The target was a PepSY domain-containing protein from Gammaproteobacteria.

Target sequence: MLLAALLLTSDAAALGNRQPEVTKEQATQLAQQRYPGKVLKVQTETRHYRVRLIQADGRVITVLVDNRTGRVERDEK

Starting minibinder sequence: SSSREEVYTITLDGKERTARIYIAESNGTRIVAMTVGDDDDDDDDDDSFYIVLRRDENGIEIDYDASESQLEYVPQFIRILYRLLQ

Predicted complex (target, then binder):
């Protein structure tokens, strides 16, 4: 099964390409780059860091940072 | 616009904690925000809480996030922070 051997080589490349985890410090920086503000609190969750920011107008927002990819999105609740 | 941060060591329930008070003013809005947390490389952030007071020409708003066990501290810290809002 030559196709299985090709898939194994792809898996081996994936296994050799270990992605670094996003640190709490990196997550905070990423959140602030997308949503400027002063950090109030950072909570470590299973798949995200939950970053609470106070913006220049004094409003508190919540920003989620994926702990594997660093993808940033605002939590609208 | 201006901002500053003051750092204090406080004792809560027999534990030393770090209180950071952020004070900022911009465009007629004054913000006083306190965070209480651990200054070490401790990765447990669940013990932290914050209190934010914001004053503008329309009044004062208060926003906080504290666990049920931390709620007893909130009114006392609000009174302290209110003086800084003046």
């Amino acid at each position: 099964m030559l196709l299985a051997a090709l898939l194994l080589t792809s898996d081996a490349a994936a296994l050799g390409n270990r992605q670094p985890e996003v640190t709490k410090e990196q997550a905070t920086q990423l959140a602030q780059q997308r949503y400027p503000g002063k950090v109030l609190k950072v909570q470590t969750e299973t798949r995200h860091y939950r970053v609470r920011l106070i913006q220049a107008d004094g409003r508190v927002i919540t920003v989620l940072v994926d702990n594997r990819t660093g993808r940033v999105e605002r939590d609208e609740k | 616009s201006s901002s500053r941060e003051e750092v204090y060591t406080i004792t809560l329930d027999g534990k030393e904690r770090t209180a950071r008070i952020y004070i900022a003013e911009s465009n007629g809005t004054r913000i006083v925000a306190m965070t209480v947390g651990d200054d070490d490389d401790d990765d447990d952030d669940d013990d932290s809480f914050y209190i934010v007071l914001r004053r503008d020409e329309n009044g004062i708003e208060i926003d906080y996030d504290a666990s049920e066990s931390q709620l007893e501290y909130v009114p006392q810290f609000i009174r302290i922070l209110y003086r800084l809002l003046q």

All structures and binding outcomes below were predicted, with no laboratory measurements behind them.

The first trial made the binder edits E5D/D42E. Glu5, on strand 1, had formed a salt bridge with target Lys38, and loop residue Asp42 a backbone hydrogen bond with target Lys24. The predicted effect was neutral, and the starting sequence remained the working design, to be replaced only by a higher-ranking variant. Asp5 kept the bridge, whereas Glu42 only grazed the target and binder Asp45 lost its salt bridge to target Lys24. Either acid apparently served at position 5.

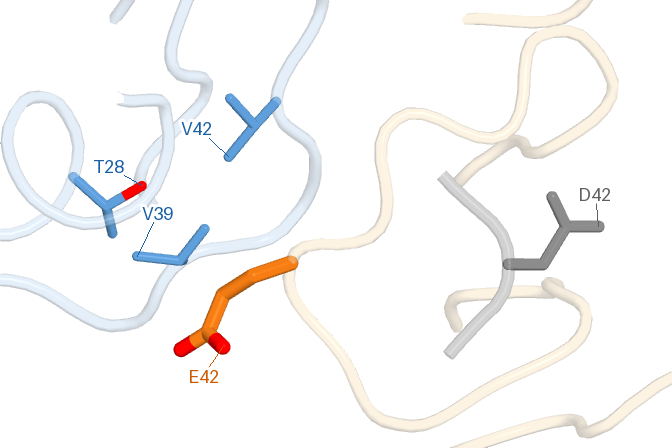
D42E near target Thr28, Val39 and Val42, with the old binder laid onto the new pose (old side chain gray, new orange, target residues blue). The close-ups each come from a single predicted structure, whose polar contacts are dashed; some don't hold up in repeat predictions, and the text doesn't count them.

In T35F/D42N, Asp42 was replaced together with Thr35, which lay on strand 3 against target Leu40. The variant ranked lower. Phe35 reached target Leu40 and Lys41, but the pose shifted and binder Tyr50 lost both of them. The loop's bonds to target Lys24 also disappeared. The added ring may have crowded Tyr50, although neither edit was tested alone.

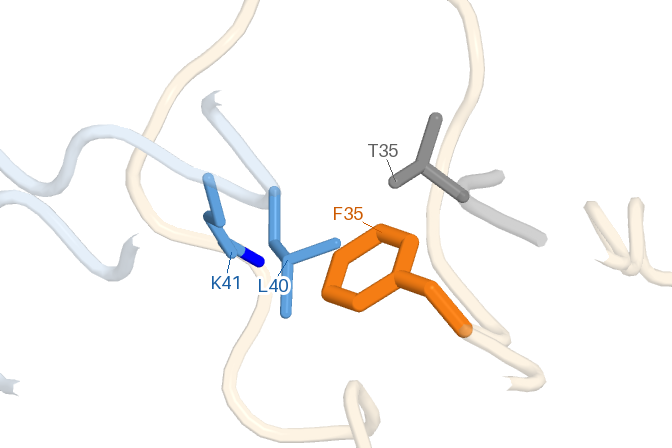
T35F beside target Leu40 and Lys41.

Y50L/D63W replaced Tyr50, which rested on target Leu40, Lys41 and Arg52 from strand 4, and Asp63, which brushed target Val60 from strand 5. The pair was predicted to be harmful. Leu50 kept the same partners and Trp63 settled against Val60, but binder Val52 left target Ile54, and binder Arg54 lost its hydrogen bond to the backbone of target Gly58. Redistributing bulk may have disturbed how the sheet sat.

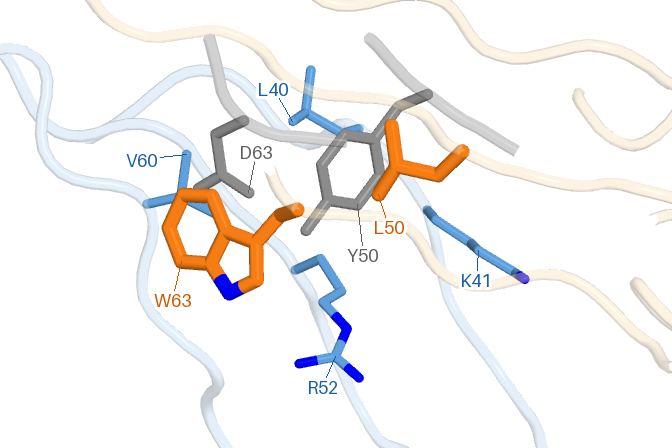
Y50L/D63W with target Leu40, Lys41, Arg52 and Val60.

S26H changed a strand 2 serine that had no consistent contact with the target. The predicted effect was positive, and the variant became the working design. His26 lay against target Ala56 and Asp57, and binder Ile31 also gained contact with Asp57. The imidazole ring probably spanned a gap to this target loop that serine was too short to cross.

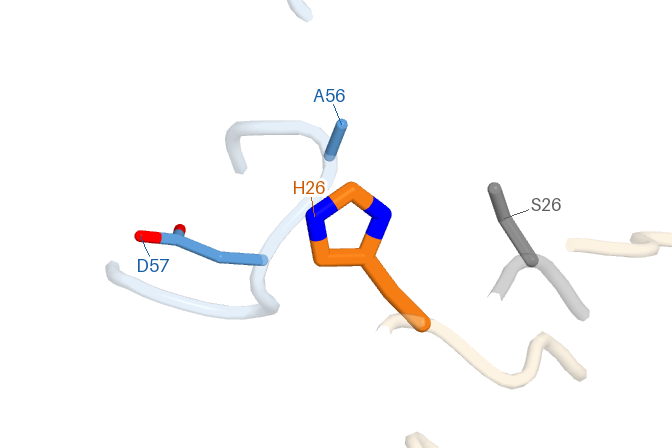
S26H beside target Ala56 and Asp57.

Y50F removed the hydroxyl from Tyr50, which now touched target Leu40, Lys41, Arg52 and Val60. The edit was predicted to be harmless but brought no gain and was not kept. Phe50 retained all these partners, suggesting that the ring did the packing and the hydroxyl was dispensable.

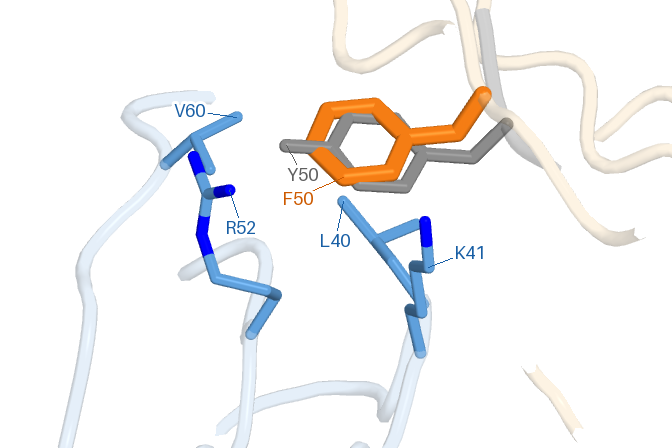
Y50F among target Leu40, Lys41, Arg52 and Val60.

The next trial was H26D/M34K/E57D/E68D. Of the binder residues replaced, only His26 had steady partners, target Ala56 and Asp57. This variant ranked far lower. Asp26 scarcely reached Ala56, Lys34 grazed target Leu40, and binder Tyr50 and Asp63 lost target Val60. A carboxylate at position 26 could have been repelled by target Asp57, though the other edits may have shared the blame.

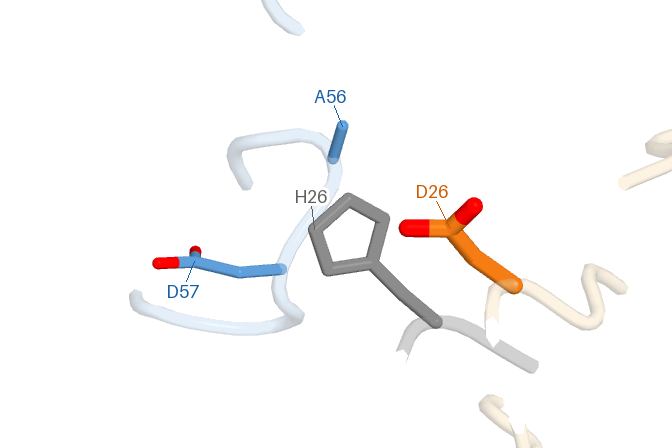
H26D beside target Ala56 and Asp57.

H26S/I31V/Y73N/Q76L restored the serine at position 26 and shortened Ile31, which touched target Asp57 and Gly58 from strand 3. Tyr73 and Gln76, in the binder's helix, had no regular target partners. The combination was predicted to be damaging. Ser26 only skimmed target Ala56, and Val31 lay against target Ile54 instead. Reduced coverage of the target loop was a plausible cause, but the helix edits could also have mattered.

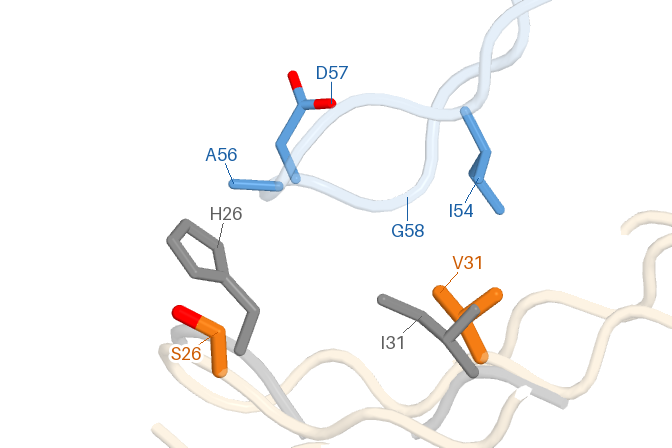
H26S/I31V with target Ile54, Ala56, Asp57 and Gly58.

I31A, on its own, cut back the isoleucine that lay against target Asp57 and Gly58. It was predicted to be tolerated, and the working design stayed unchanged. Ala31 made only glancing contacts and some interactions elsewhere lapsed, but binder Tyr22, Val52 and Asp65 gained packing against target Ile54, Leu40 and Lys41, respectively. The gains and losses seemed to balance.

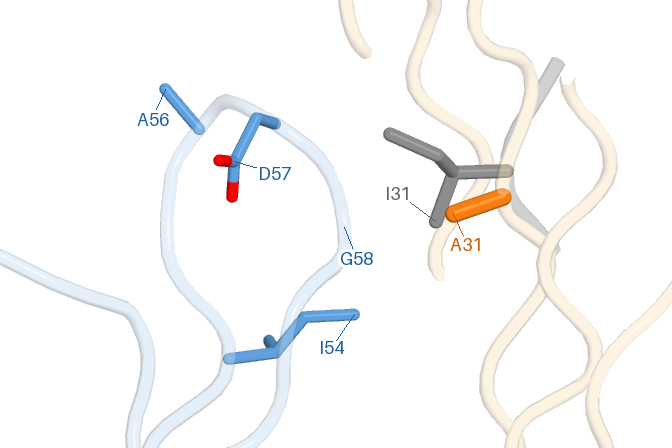
I31A with target Ile54, Ala56, Asp57 and Gly58.

V52N replaced a strand 4 valine that sat on target Ile54 and Val60. The predicted effect was negative. Asn52 kept Val60 and hydrogen-bonded to the backbone of target Gly58, but gave up Ile54, while binder His26 and Ile31 lost target Asp57. The new bond probably did not repay the cost of placing a polar amide on a hydrophobic patch.

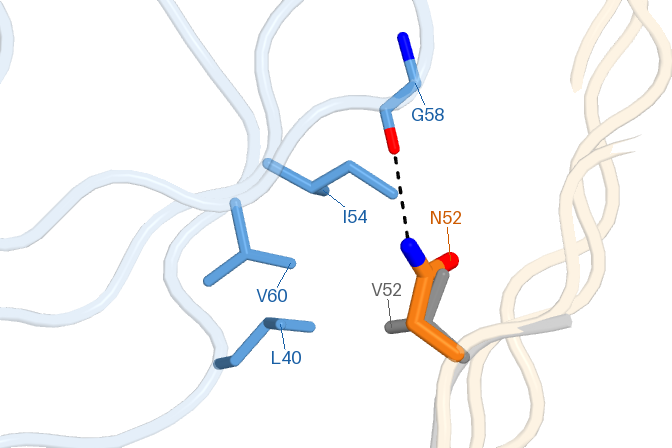
V52N with target Leu40, Ile54, Gly58 and Val60.

Y50F/D63T combined the earlier edit of Tyr50 with replacement of Asp63, both of which touched target Val60. The variant ranked higher and became the working design. Phe50 and Thr63 kept their predecessors' partners, while the hydrogen bond from binder Arg54 moved from the backbone of target Gly58 to that of Asp57. Because Y50F alone had been neutral, the gain pointed to D63T, by itself or in concert with Phe50. An uncharged threonine with a methyl group likely suited the target valine better than a carboxylate did.

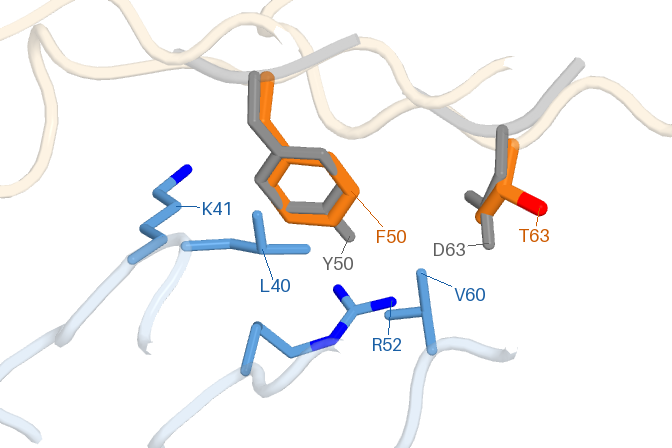
Y50F/D63T with target Leu40, Lys41, Arg52 and Val60.

In I10V/I31A/D38Y/D43V, Ile31 had touched target Gly58, whereas binder Ile10 and the loop residues Asp38 and Asp43 had no lasting target contact. The set was predicted to be advantageous and was carried forward whole. Tyr38 lay against target Val39 and Lys41, Ala31 only grazed the target, and Val10 and Val43 stayed clear. Binder Tyr22 and Asp65 again gained packing on target Ile54 and Lys41. Since I31A had earlier been neutral, the new aromatic contact was a plausible source of the gain, but D38Y was never isolated.

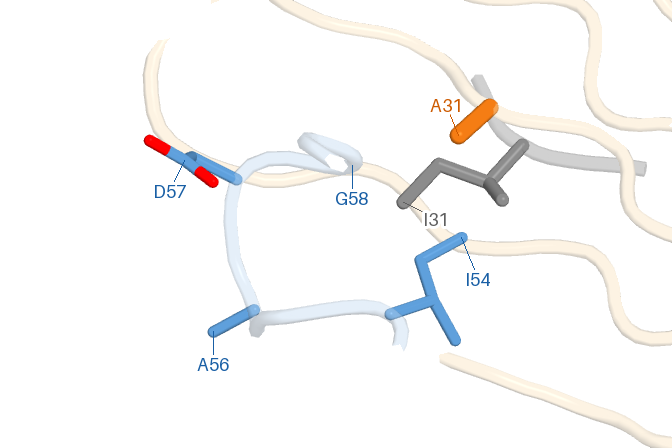
I31A near target Ile54, Ala56, Asp57 and Gly58.

Y22W/T35L/D46L/D65R came next. Tyr22 had rested on target Lys38 and Ile54, and Thr35 on target Leu40. Asp46 had hydrogen-bonded to target Gln43, and Asp65 had formed salt bridges with target Lys41 and Arg52. The predicted effect was strongly negative. Trp22 and Leu35 kept the old partners, but Leu46 lost contact, binder Asp45 lost its salt bridge, and Arg65 put a positive charge beside target Arg52. Turning attraction into repulsion was the likeliest cause, though its share could not be separated.

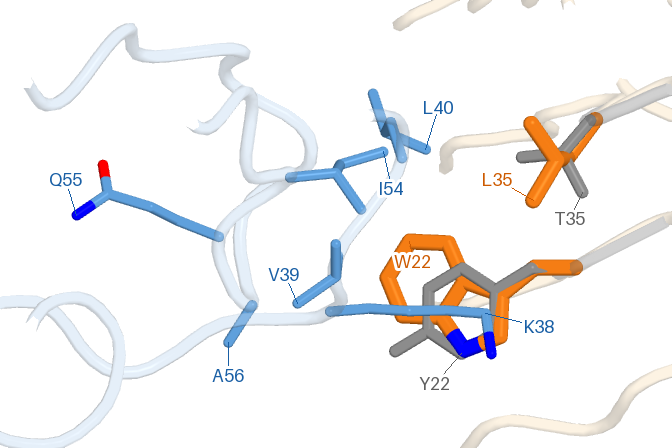
Y22W/T35L with target Lys38, Val39, Leu40, Ile54, Gln55 and Ala56.

Y73D/F77M replaced two aromatic residues of the binder's helix, neither in steady contact with the target. The variant ranked below the working design. Asp73 and Met77 also stayed off the target, and binder Glu61 gained a salt bridge with target Arg59. The contacts did not explain the result; the rings may have supported the binder's own fold.

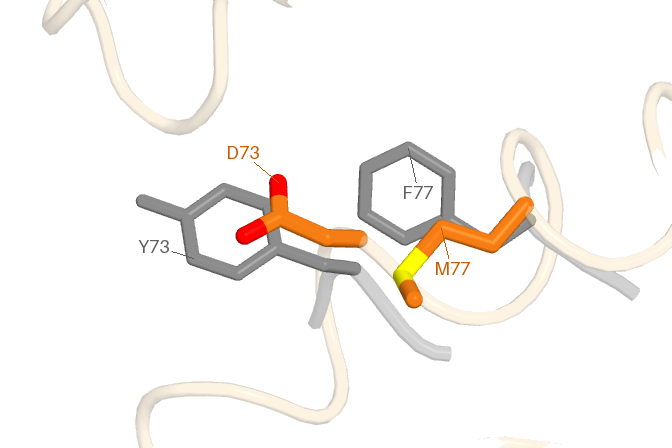
Y73D/F77M, with no target residue near enough to be drawn.

E5S/Y38R/S48G/F50L altered Glu5, bridged to target Lys38, and Tyr38, which lay on target Val39 and Lys41. It also changed Ser48, whose backbone bonded to that Lys41, and Phe50, which covered target Leu40, Lys41, Arg52 and Val60. Together the edits were predicted to be very harmful. Gly48 kept the backbone bond, but Ser5 lost the bridge, Arg38 found no steady partner and Leu50 held only Leu40. Losing two rings and an acid while adding a positive charge probably suited this basic surface poorly.

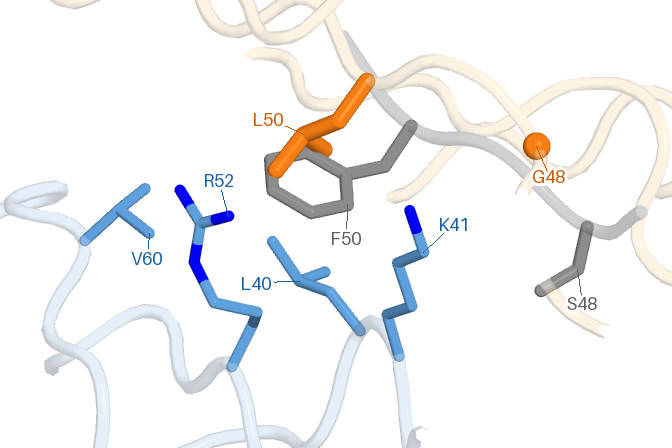
S48G/F50L with target Leu40, Lys41, Arg52 and Val60.

F50E alone exchanged the ring over target Leu40, Lys41, Arg52 and Val60 for an acid. It ranked far lower. Glu50 formed a salt bridge with Arg52 but lost the other partners, binder Tyr38 lost its packing, and binder His26 left target Asp57. The site apparently needed a broad nonpolar face, which can also lie along the hydrocarbon stems of lysine and arginine, more than a complementary charge.

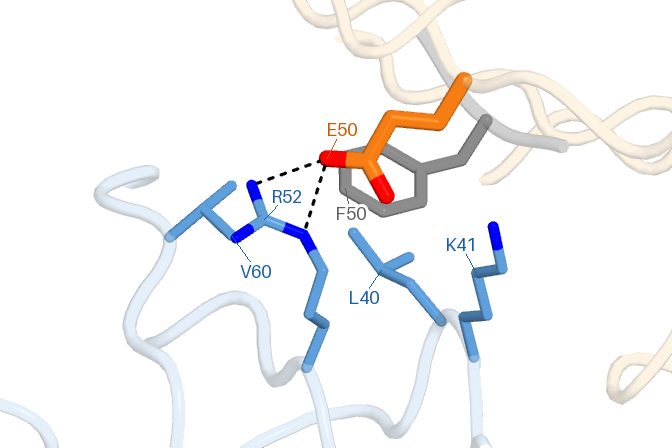
F50E among target Leu40, Lys41, Arg52 and Val60.

D45R/R54E reversed two binder charges. Asp45 had bridged to target Lys24, touched target Val42 and Gln43, and hydrogen-bonded to target Thr44. Arg54 had bonded to the backbone of target Asp57 and lain against target Gly58 and Arg59, despite the latter's like charge. The pair was predicted to be severely damaging. The variant could not be placed reliably on the target, so its contacts were unknown. Repulsion between Arg45 and target Lys24, or loss of the hydrogen bond donated by Arg54, could have contributed.

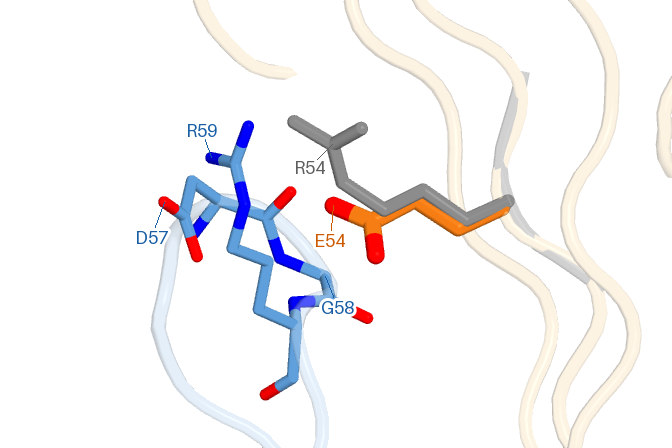
R54E near target Asp57, Gly58 and Arg59, with the variant laid onto the earlier design's pose.

V52R substituted arginine for the valine on target Ile54 and Val60. The predicted effect was negative. Binder Arg52 kept both partners and bonded to the backbone of target Gly58, but binder Tyr38 lost target Val39 and Lys41, and binder Asp45 lost target Val42. As with asparagine, the new bond came with losses elsewhere, suggesting that a compact nonpolar residue let the whole interface seat better.

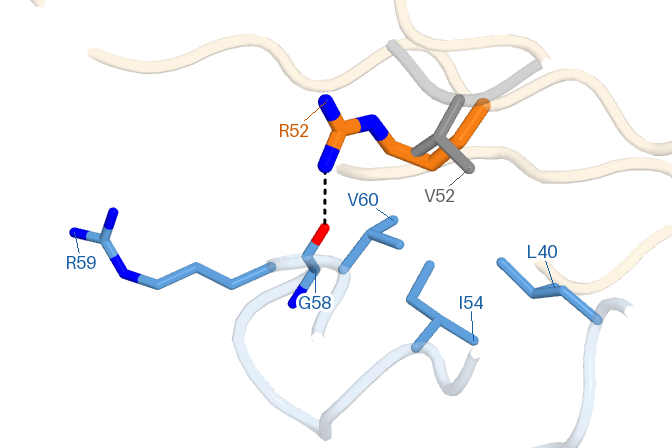
V52R with target Leu40, Ile54, Gly58, Arg59 and Val60.

The best design overall carried I10V/S26H/I31A/D38Y/D43V/Y50F/D63T. It ranked far higher than the start, and its interface was predicted with confidence.

Final sequence: SSSREEVYTVTLDGKERTARIYIAEHNGTRAVAMTVGYDDDDVDDDDSFFIVLRRDENGIEITYDASESQLEYVPQFIRILYRLLQ

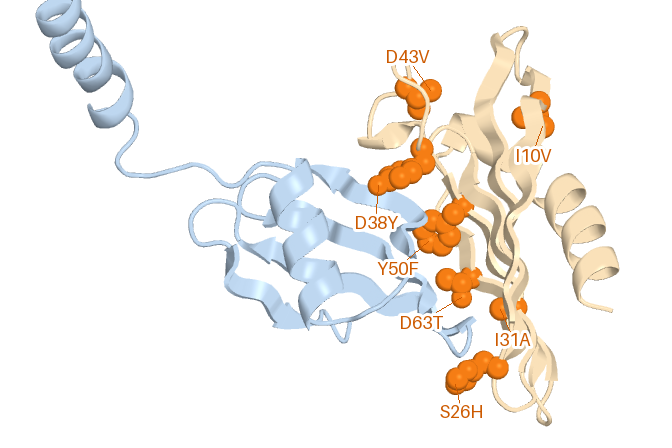
The final complex, with the target pale blue, the binder pale orange and side chains that differ from the start as orange spheres.

Overall, the predictions favored a binder sheet that covered target Leu40, Ile54 and Val60 with uncharged side chains: an aromatic ring at position 50, a compact valine at 52 and threonine rather than aspartate at 63. They also favored His26 against the target loop at Ala56 and Asp57 and, less certainly, Tyr38 against target Val39 and Lys41. Binder Tyr22 and Thr35 completed the packing, while alanine sufficed at 31. Around this patch, the preferred designs kept acids at binder positions 5, 45 and 65, facing target Lys38, Lys24 and the Lys41 and Arg52 pair, respectively, with binder Arg54 bonded to the target loop's backbone.

The predictions disfavored an acid at binder position 50 and polar replacements at 52, even when these made a new salt bridge or hydrogen bond. On the weaker evidence of combined edits, they also argued against charge reversals at 45, 54 and 65, an acid at 26, added bulk at 35 and removal of the helix's aromatic residues.